# Design review: a minibinder against a tail assembly chaperone

Target, the tail assembly chaperone: MTNTVKSVASLKSLLVPSKEVEADFPGFPGFKVKLSFLARETLVNIRKKATKVSFKSRQGMVEELNDDAFLEMYVQHAIKGWSGLKIAYLELLAPIDISGQDLEAELEYSAENALFLMKNSKEFDSWVSEQVGDLGNFQTSSAKK

Starting binder: SEERERAERAILEAHREALRNGMTIGAARRRLQLAAVDYGLEEILNVDHPVFREIKRIEEENQ

Predicted complex (target, then binder):
């Protein structure tokens, strides 16, 4: 049965990008971050969950975004893991005191650690947002940007 | 289209204003991503898009 050749694939199936890709963090050998595309539906959902709704007497319903809650959920969806994050790298990424730490160790991925880096490293935050916002990074022909 | 260009200018100006008001680049970018979704202009988030290049110029000027 080969009659499916002429069927039009659902546009929805064409709009579903690769779920996760692994990318090298520039300038830090061995540091690889597992990323997920932040699709339109995901961003809308995160905004809804992070938005406080209140009523003001003359204005009616008012929506206010909680930036901290948004970032936490943003990071939870965008960053799925990492490897190769050496403790020695942390002082180059953020204002972190690594004295007394085992410099040969690696920092394990956790949602808390990922959120910390997003909050405290402009370079990490910038790179992650660029990667997960660009659909081209999650398509088969360009997955290894 | 003129409507698209107007939306792109609105997004850029909002980003510029957020940074002038002291918002971190990360927070401003996340709000920009939401604005792109609201206008149906998600393609501006591609790093090669001319609007995204202007976003980065604005951020560098605010450093």
């Amino acid at each position: 049965m080969t009659n499916t050749v002429k069927s039009v694939a659902s546009l929805k199936s064409l709009l579903v990008p690769s779920k996760e890709v692994e990318a090298d963090f520039p300038g830090f050998p061995g540091f690889k971050v597992k990323l997920s595309f932040l699709a339109r539906e995901t961003l809308v959902n995160i905004r809804k969950k992070a938005t406080k709704v209140s009523f003001k007497s003359r204005q009616g319903m008012v929506e206010e975004l909680n930036d901290d809650a948004f970032l936490e959920m943003y990071v939870q969806h965008a960053i799925k893991g990492w490897s190769g994050l050496k403790i020695a790298y942390l002082e180059l990424l953020a204002p972190i005191d690594i004295s007394g730490q085992d410099l040969e160790a690696e920092l394990e991925y956790s949602a808390e650690n990922a959120l910390f880096l997003m909050k405290n490293s402009k370079e990490f935050d910038s790179w992650v947002s660029e990667q997960v916002g660009d659909l081209g990074n999650f398509q088969t022909s360009s997955a290894k940007k | 289209s003129e409507e698209r260009e107007r939306a792109e200018r609105a997004i850029l100006e909002a980003h510029r204003e957020a940074l002038r008001n002291g918002m971190t680049i990360g927070a401003a970018r996340r709000r920009l991503q939401l604005a792109a979704v609201d206008y149906g202009l998600e393609e501006i988030l591609n790093v090669d898009h001319p609007v995204f290049r202007e976003i980065k110029r604005i951020e560098e000027e605010n450093q």

Every structure and effect reported here came from a model's prediction of the interface, not from measurement.

## Round 1: Q33M

Q33M, in the binder's second helix, was predicted to be highly damaging. Gln33 had rested against target Tyr74 and hydrogen bonded to both that residue and the backbone of target Ser129. With methionine, the model could not place the binder reliably. Methionine has similar reach but no amide, which suggested that the hydrogen bonds mattered. The starting design remained the current lead.

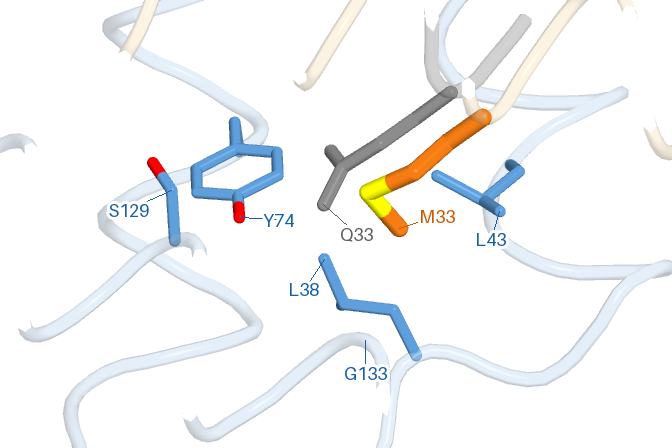
Q33M near target Leu43, Tyr74 and Ser129, with the old side chain in gray, the new one in orange and target residues in blue. Each close-up shows one of several predicted models, with close polar atoms joined by dashes; the description keeps to bonds found in a majority of the models.

## Round 2: F52M

F52M, in the third helix, came out ahead in the prediction and became the current lead. Phe52 had lain against target Glu130, whereas methionine made no lasting target contact. Binder Ile25 and Val47 gained packing against target Ser126 and Asp134, respectively, and binder Arg30 gained a hydrogen bond to target Ser129. Meanwhile, binder Arg29 lost its salt bridge to target Glu130 and its bond to the backbone of target Ser126, and binder Asn46 left target Asp134. The benefit may have come from this resettling of the interface.

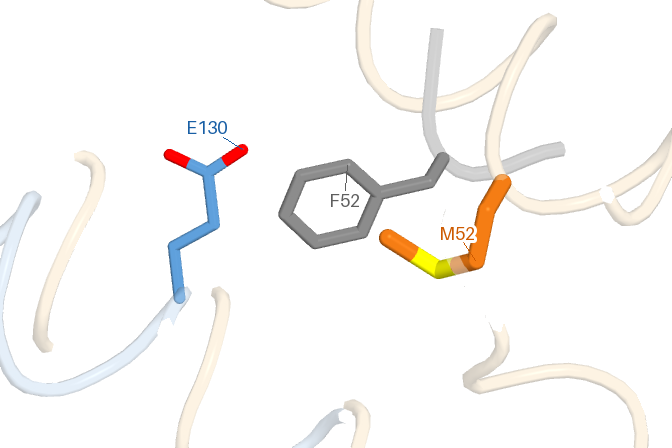
F52M beside target Glu130.

## Round 3: R30I

With R30I, in the second helix, the design was far less likely to bind, by the model, and the replacement was dropped. Arg30 had packed against target Phe70, Leu71 and Tyr74 while forming a salt bridge with target Asp125 and a hydrogen bond with target Ser129. Isoleucine yielded no dependable complex. A short, branched hydrocarbon probably could not serve a site that combined a hydrophobic surface with polar partners.

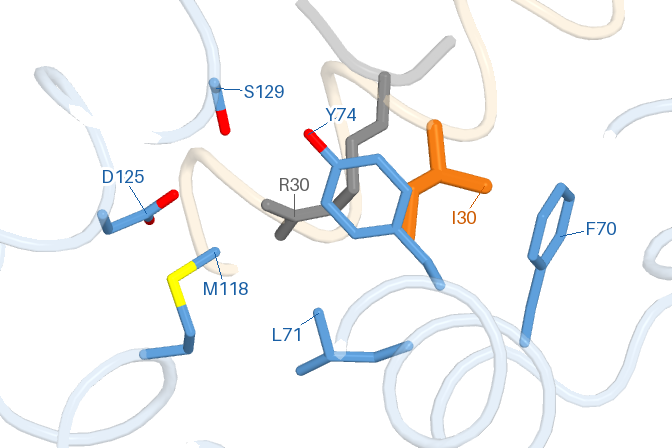
R30I among target Phe70, Leu71, Tyr74, Asp125 and Ser129.

## Round 4: L34P

L34P, also in the second helix, fell far behind the current lead in the prediction. Leu34 had nestled against target Leu43, Arg47 and Phe70, and with proline the binder's placement became uncertain. Proline both removes the large hydrophobic side chain and disrupts helical hydrogen bonding, so either effect could have been responsible.

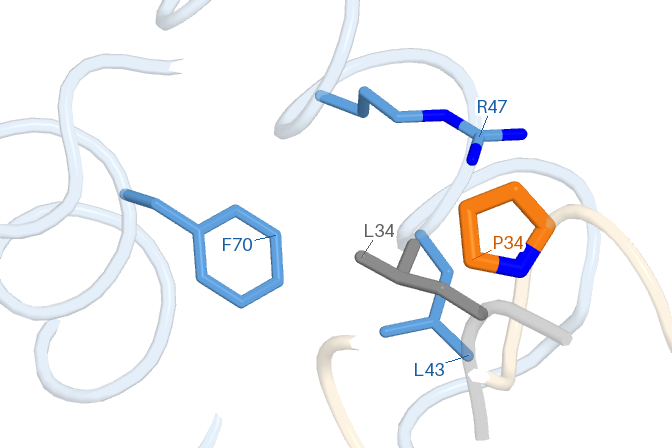
L34P with target Leu43, Arg47 and Phe70.

## Round 5: H15F and A18R

The first-helix pair H15F and A18R was predicted to be neutral and was not kept. Neither position engaged the target consistently, before or after. Binder Arg31 picked up packing against target Leu65, while binder Val47 lost its packing against target Asp134.

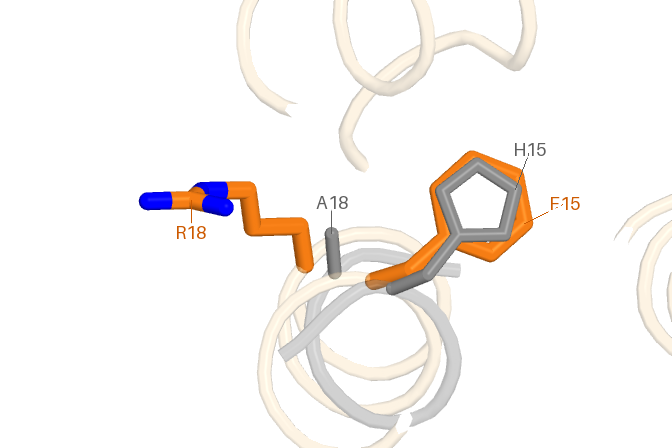
H15F and A18R, with no target residue near enough to be drawn.

## Round 6: V47A

V47A, in the loop before the third helix, was predicted to be beneficial and joined F52M in the current lead. Valine had packed against target Asp134 and made a backbone hydrogen bond to it, and alanine kept only the bond. The contacts did not explain the gain, although a smaller side chain may have let the loop sit more comfortably.

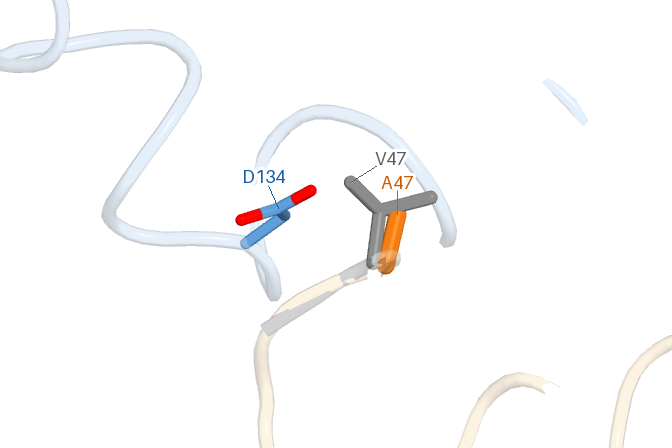
V47A beside target Asp134.

## Round 7: L34A and E42L

Together, L34A in the second helix and E42L in the following loop were predicted to be harmful, and neither was retained. Ala34 touched target Leu65 in place of leucine's partners, target Leu43, Arg47 and Phe70. Leu42 still lay against target Arg40 and made a backbone hydrogen bond to it, but glutamate's salt bridge was gone.

Binder Gln33 also lost its hydrogen bonds, while binder Val37 gained packing against target Val44 and Arg47. Reduced hydrophobic bulk and the missing charge pair were both plausible causes, but their effects could not be separated.

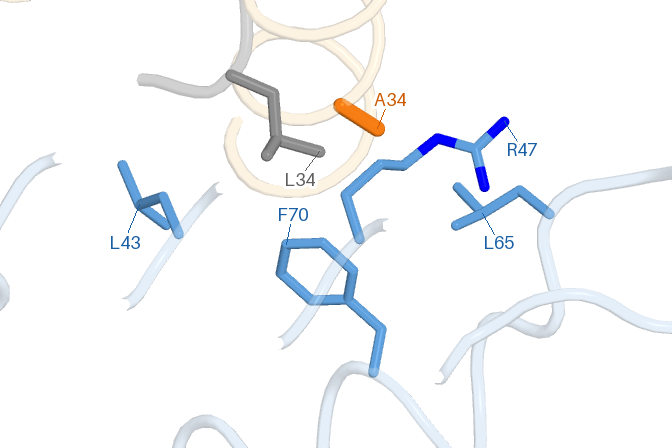
L34A with target Leu43, Arg47, Leu65 and Phe70.

## Round 8: A47Y

The loop replacement A47Y was predicted to be strongly deleterious, so alanine stayed. Tyrosine kept the same backbone hydrogen bond to target Asp134, leaving the loss unexplained by contacts. The order of preference, alanine over valine over tyrosine, suggested that bulk was unwelcome here.

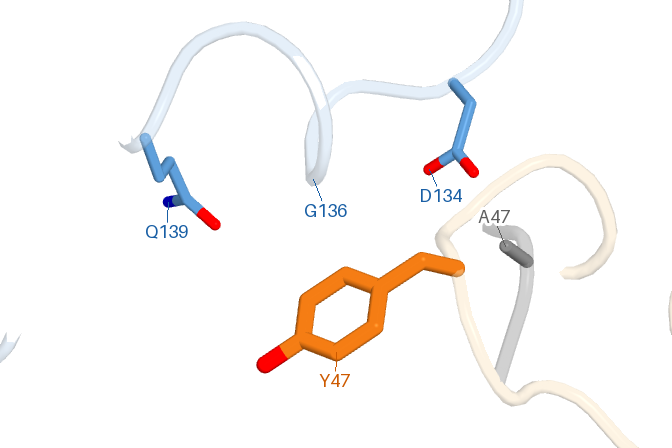
A47Y near target Asp134, Gly136 and Gln139.

## Round 9: G26K

G26K, early in the second helix, made the design much less likely to bind, by the model, and was discarded. Gly26 had only grazed target Asp125, Ser126 and Ser129, and the lysine variant found no convincing arrangement on the target. Although lysine can pair with aspartate, the absence of a side chain probably allowed the two helices to approach closely.

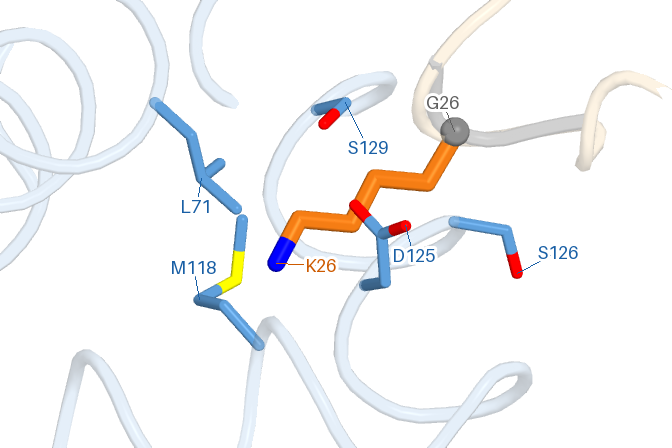
G26K near target Asp125, Ser126 and Ser129.

## Round 10: I25N and Q33N

I25N and Q33N, both in the second helix, came out behind in the prediction, leaving the current lead unchanged. Ile25 had packed against target Ser126, which Asn25 merely brushed. Asn33 lost glutamine's hydrogen bonds to target Tyr74 and the backbone of target Ser129, perhaps because its amide sat on a chain one carbon shorter. Binder Thr24 gained a hydrogen bond to target Asp125. Either replacement could have caused the decline.

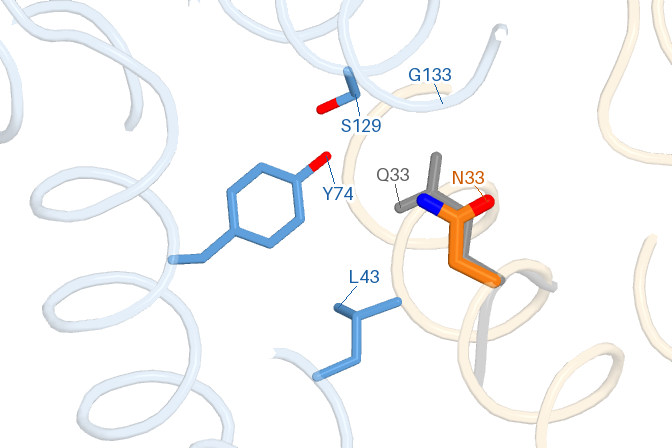
Q33N with target Leu43, Tyr74, Ser129 and Gly133.

## Round 11: D38N

D38N, late in the second helix, was predicted to be damaging and was set aside. Asp38 had formed a salt bridge with target Arg47, whereas asparagine made only glancing contact. Because the two side chains are nearly the same size, the negative charge was probably what counted.

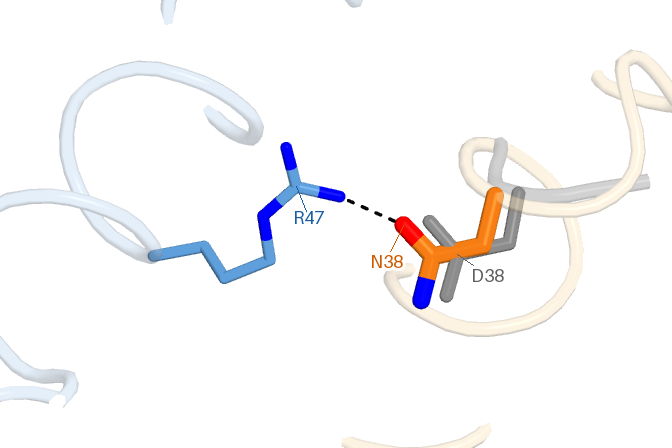
D38N beside target Arg47.

## Round 12: R29L and R57E

R29L in the second helix and R57E in the third made the design more likely to bind, by the model, and both entered the current lead. Arg29 had been resting against target Glu130 without a salt bridge, and leucine packed against both target Ser129 and Glu130. Position 57 had no persistent target contact in either form.

Binder Lys56 gained packing against target Glu130, and binder Thr24 lost its packing against target Lys122. A closer fit around target Glu130 may have helped, but an indirect effect of the charge reversal at position 57 could not be excluded.

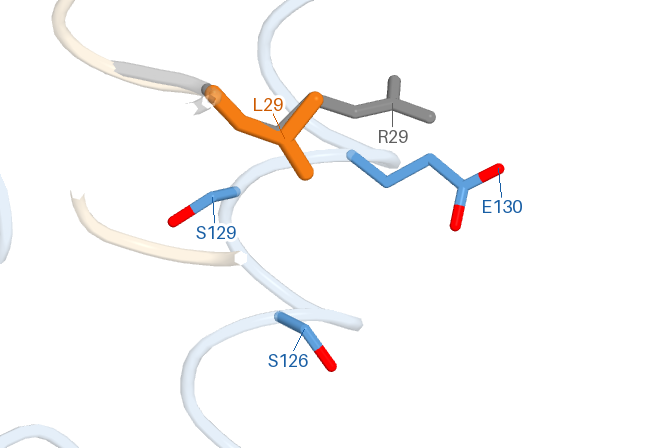
R29L with target Ser126, Ser129 and Glu130.

## Round 13: L29H

L29H was predicted to be tolerated but brought no advantage, so leucine stayed. Histidine covered the same target residues, Ser129 and Glu130, suggesting that this packing did not require a purely hydrophobic side chain. Binder Lys56 lost its packing against target Glu130, and binder Glu59 came close to that like charge, with no evident net cost.

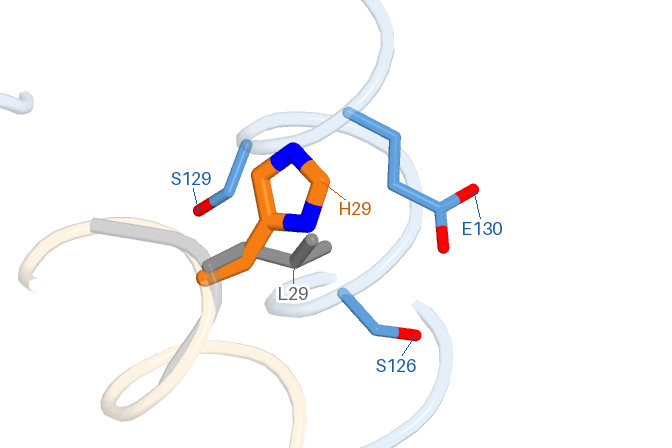
L29H with target Ser126, Ser129 and Glu130.

## Round 14: G26H and L34E

The second-helix pair G26H and L34E came out far behind in the prediction and was dropped. Gly26 had skimmed target Asp125, Ser126 and Ser129, and Leu34 had sat against target Leu43, Arg47 and Phe70. The variant gave no trustworthy complex. Histidine may have crowded a tight approach, and glutamate may have put charge on a largely hydrophobic patch. Both readings fitted earlier rounds, though neither was isolated here.

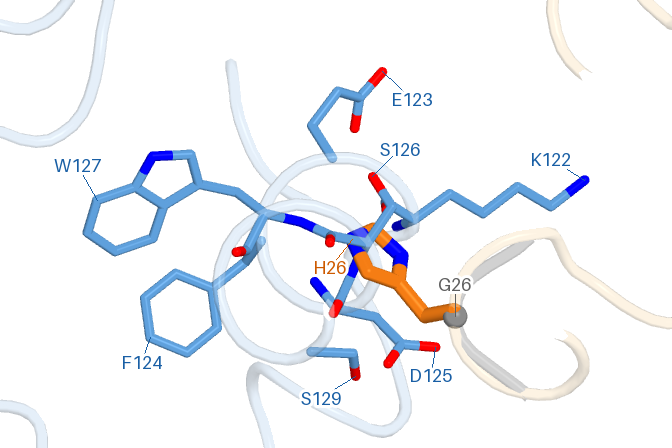
G26H near target Lys122, Asp125, Ser126 and Ser129.

## Round 15: R31K

R31K, in the second helix, was predicted to be harmless, and the current lead stood. Arg31 had formed a salt bridge with target Asp67, while lysine found no regular partner. That bridge therefore appeared dispensable, at least with the positive charge preserved.

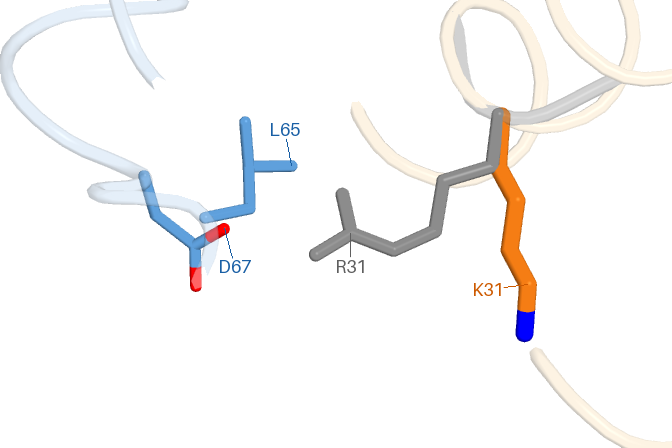
R31K near target Leu65 and Asp67.

## Round 16: T24R and A27N

T24R, in the loop before the second helix, and A27N, within that helix, were together predicted to be deleterious and were not kept. Thr24 and Ala27 had made only faint contact with the target. Arg24 hydrogen bonded to the backbones of target Met118 and Lys119, packed against target Lys122 and formed a salt bridge with target Asp125, while Asn27 lay against target Asp67. These added contacts did not explain the decline, and they showed that a busier interface need not fare better.

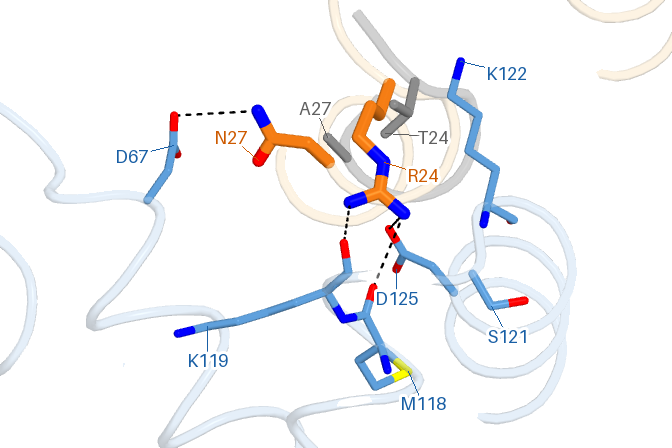
T24R and A27N with target Asp67, Met118, Lys119, Lys122 and Asp125.

## The final design: R29L, V47A, F52M and R57E

The best design was the one from round 12, which was far more likely to bind than the starting design, by the model.

Final binder: SEERERAERAILEAHREALRNGMTIGAALRRLQLAAVDYGLEEILNADHPVMREIKEIEEENQ

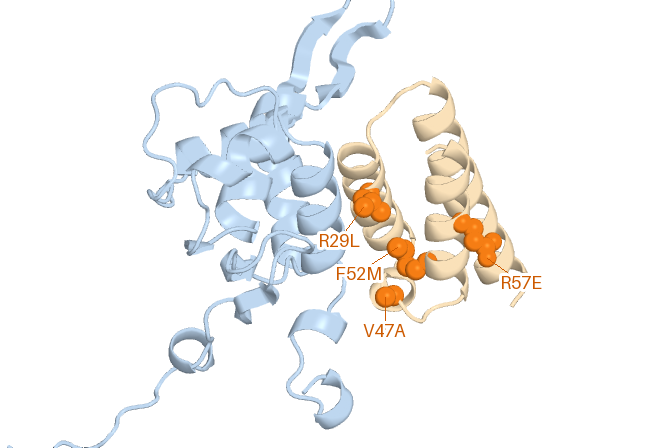
The whole final complex, with the target in pale blue, the binder in pale orange and side chains that differ from the start as orange spheres.

## What the predictions favored

The modelled interface rested mainly on the binder's second helix. The predictions favored arginine at position 30, spanning target Phe70, Leu71 and Tyr74 and reaching target Asp125 and Ser129, and glutamine at 33, bonding to target Tyr74 and the backbone of target Ser129. They also favored leucine at 34, against target Leu43, Arg47 and Phe70, and a negative charge at 38, facing target Arg47. Small residues were preferred at two binder sites, glycine at 26 and alanine at 47.

Methionine was preferred to phenylalanine at binder position 52, despite making no stable contact. Position 29 accepted leucine or histidine, and position 31 arginine or lysine. Binder Ile25 met target Ser126, binder Val37 and Glu42 met target Arg40, and binder Lys56 paired with target Glu130, but none of these was tested alone.

The predictions argued against adding bulk at binder positions 26 or 47, trading the polar groups at 30 or 33 for hydrophobic ones, putting proline at 34, or neutralizing 38.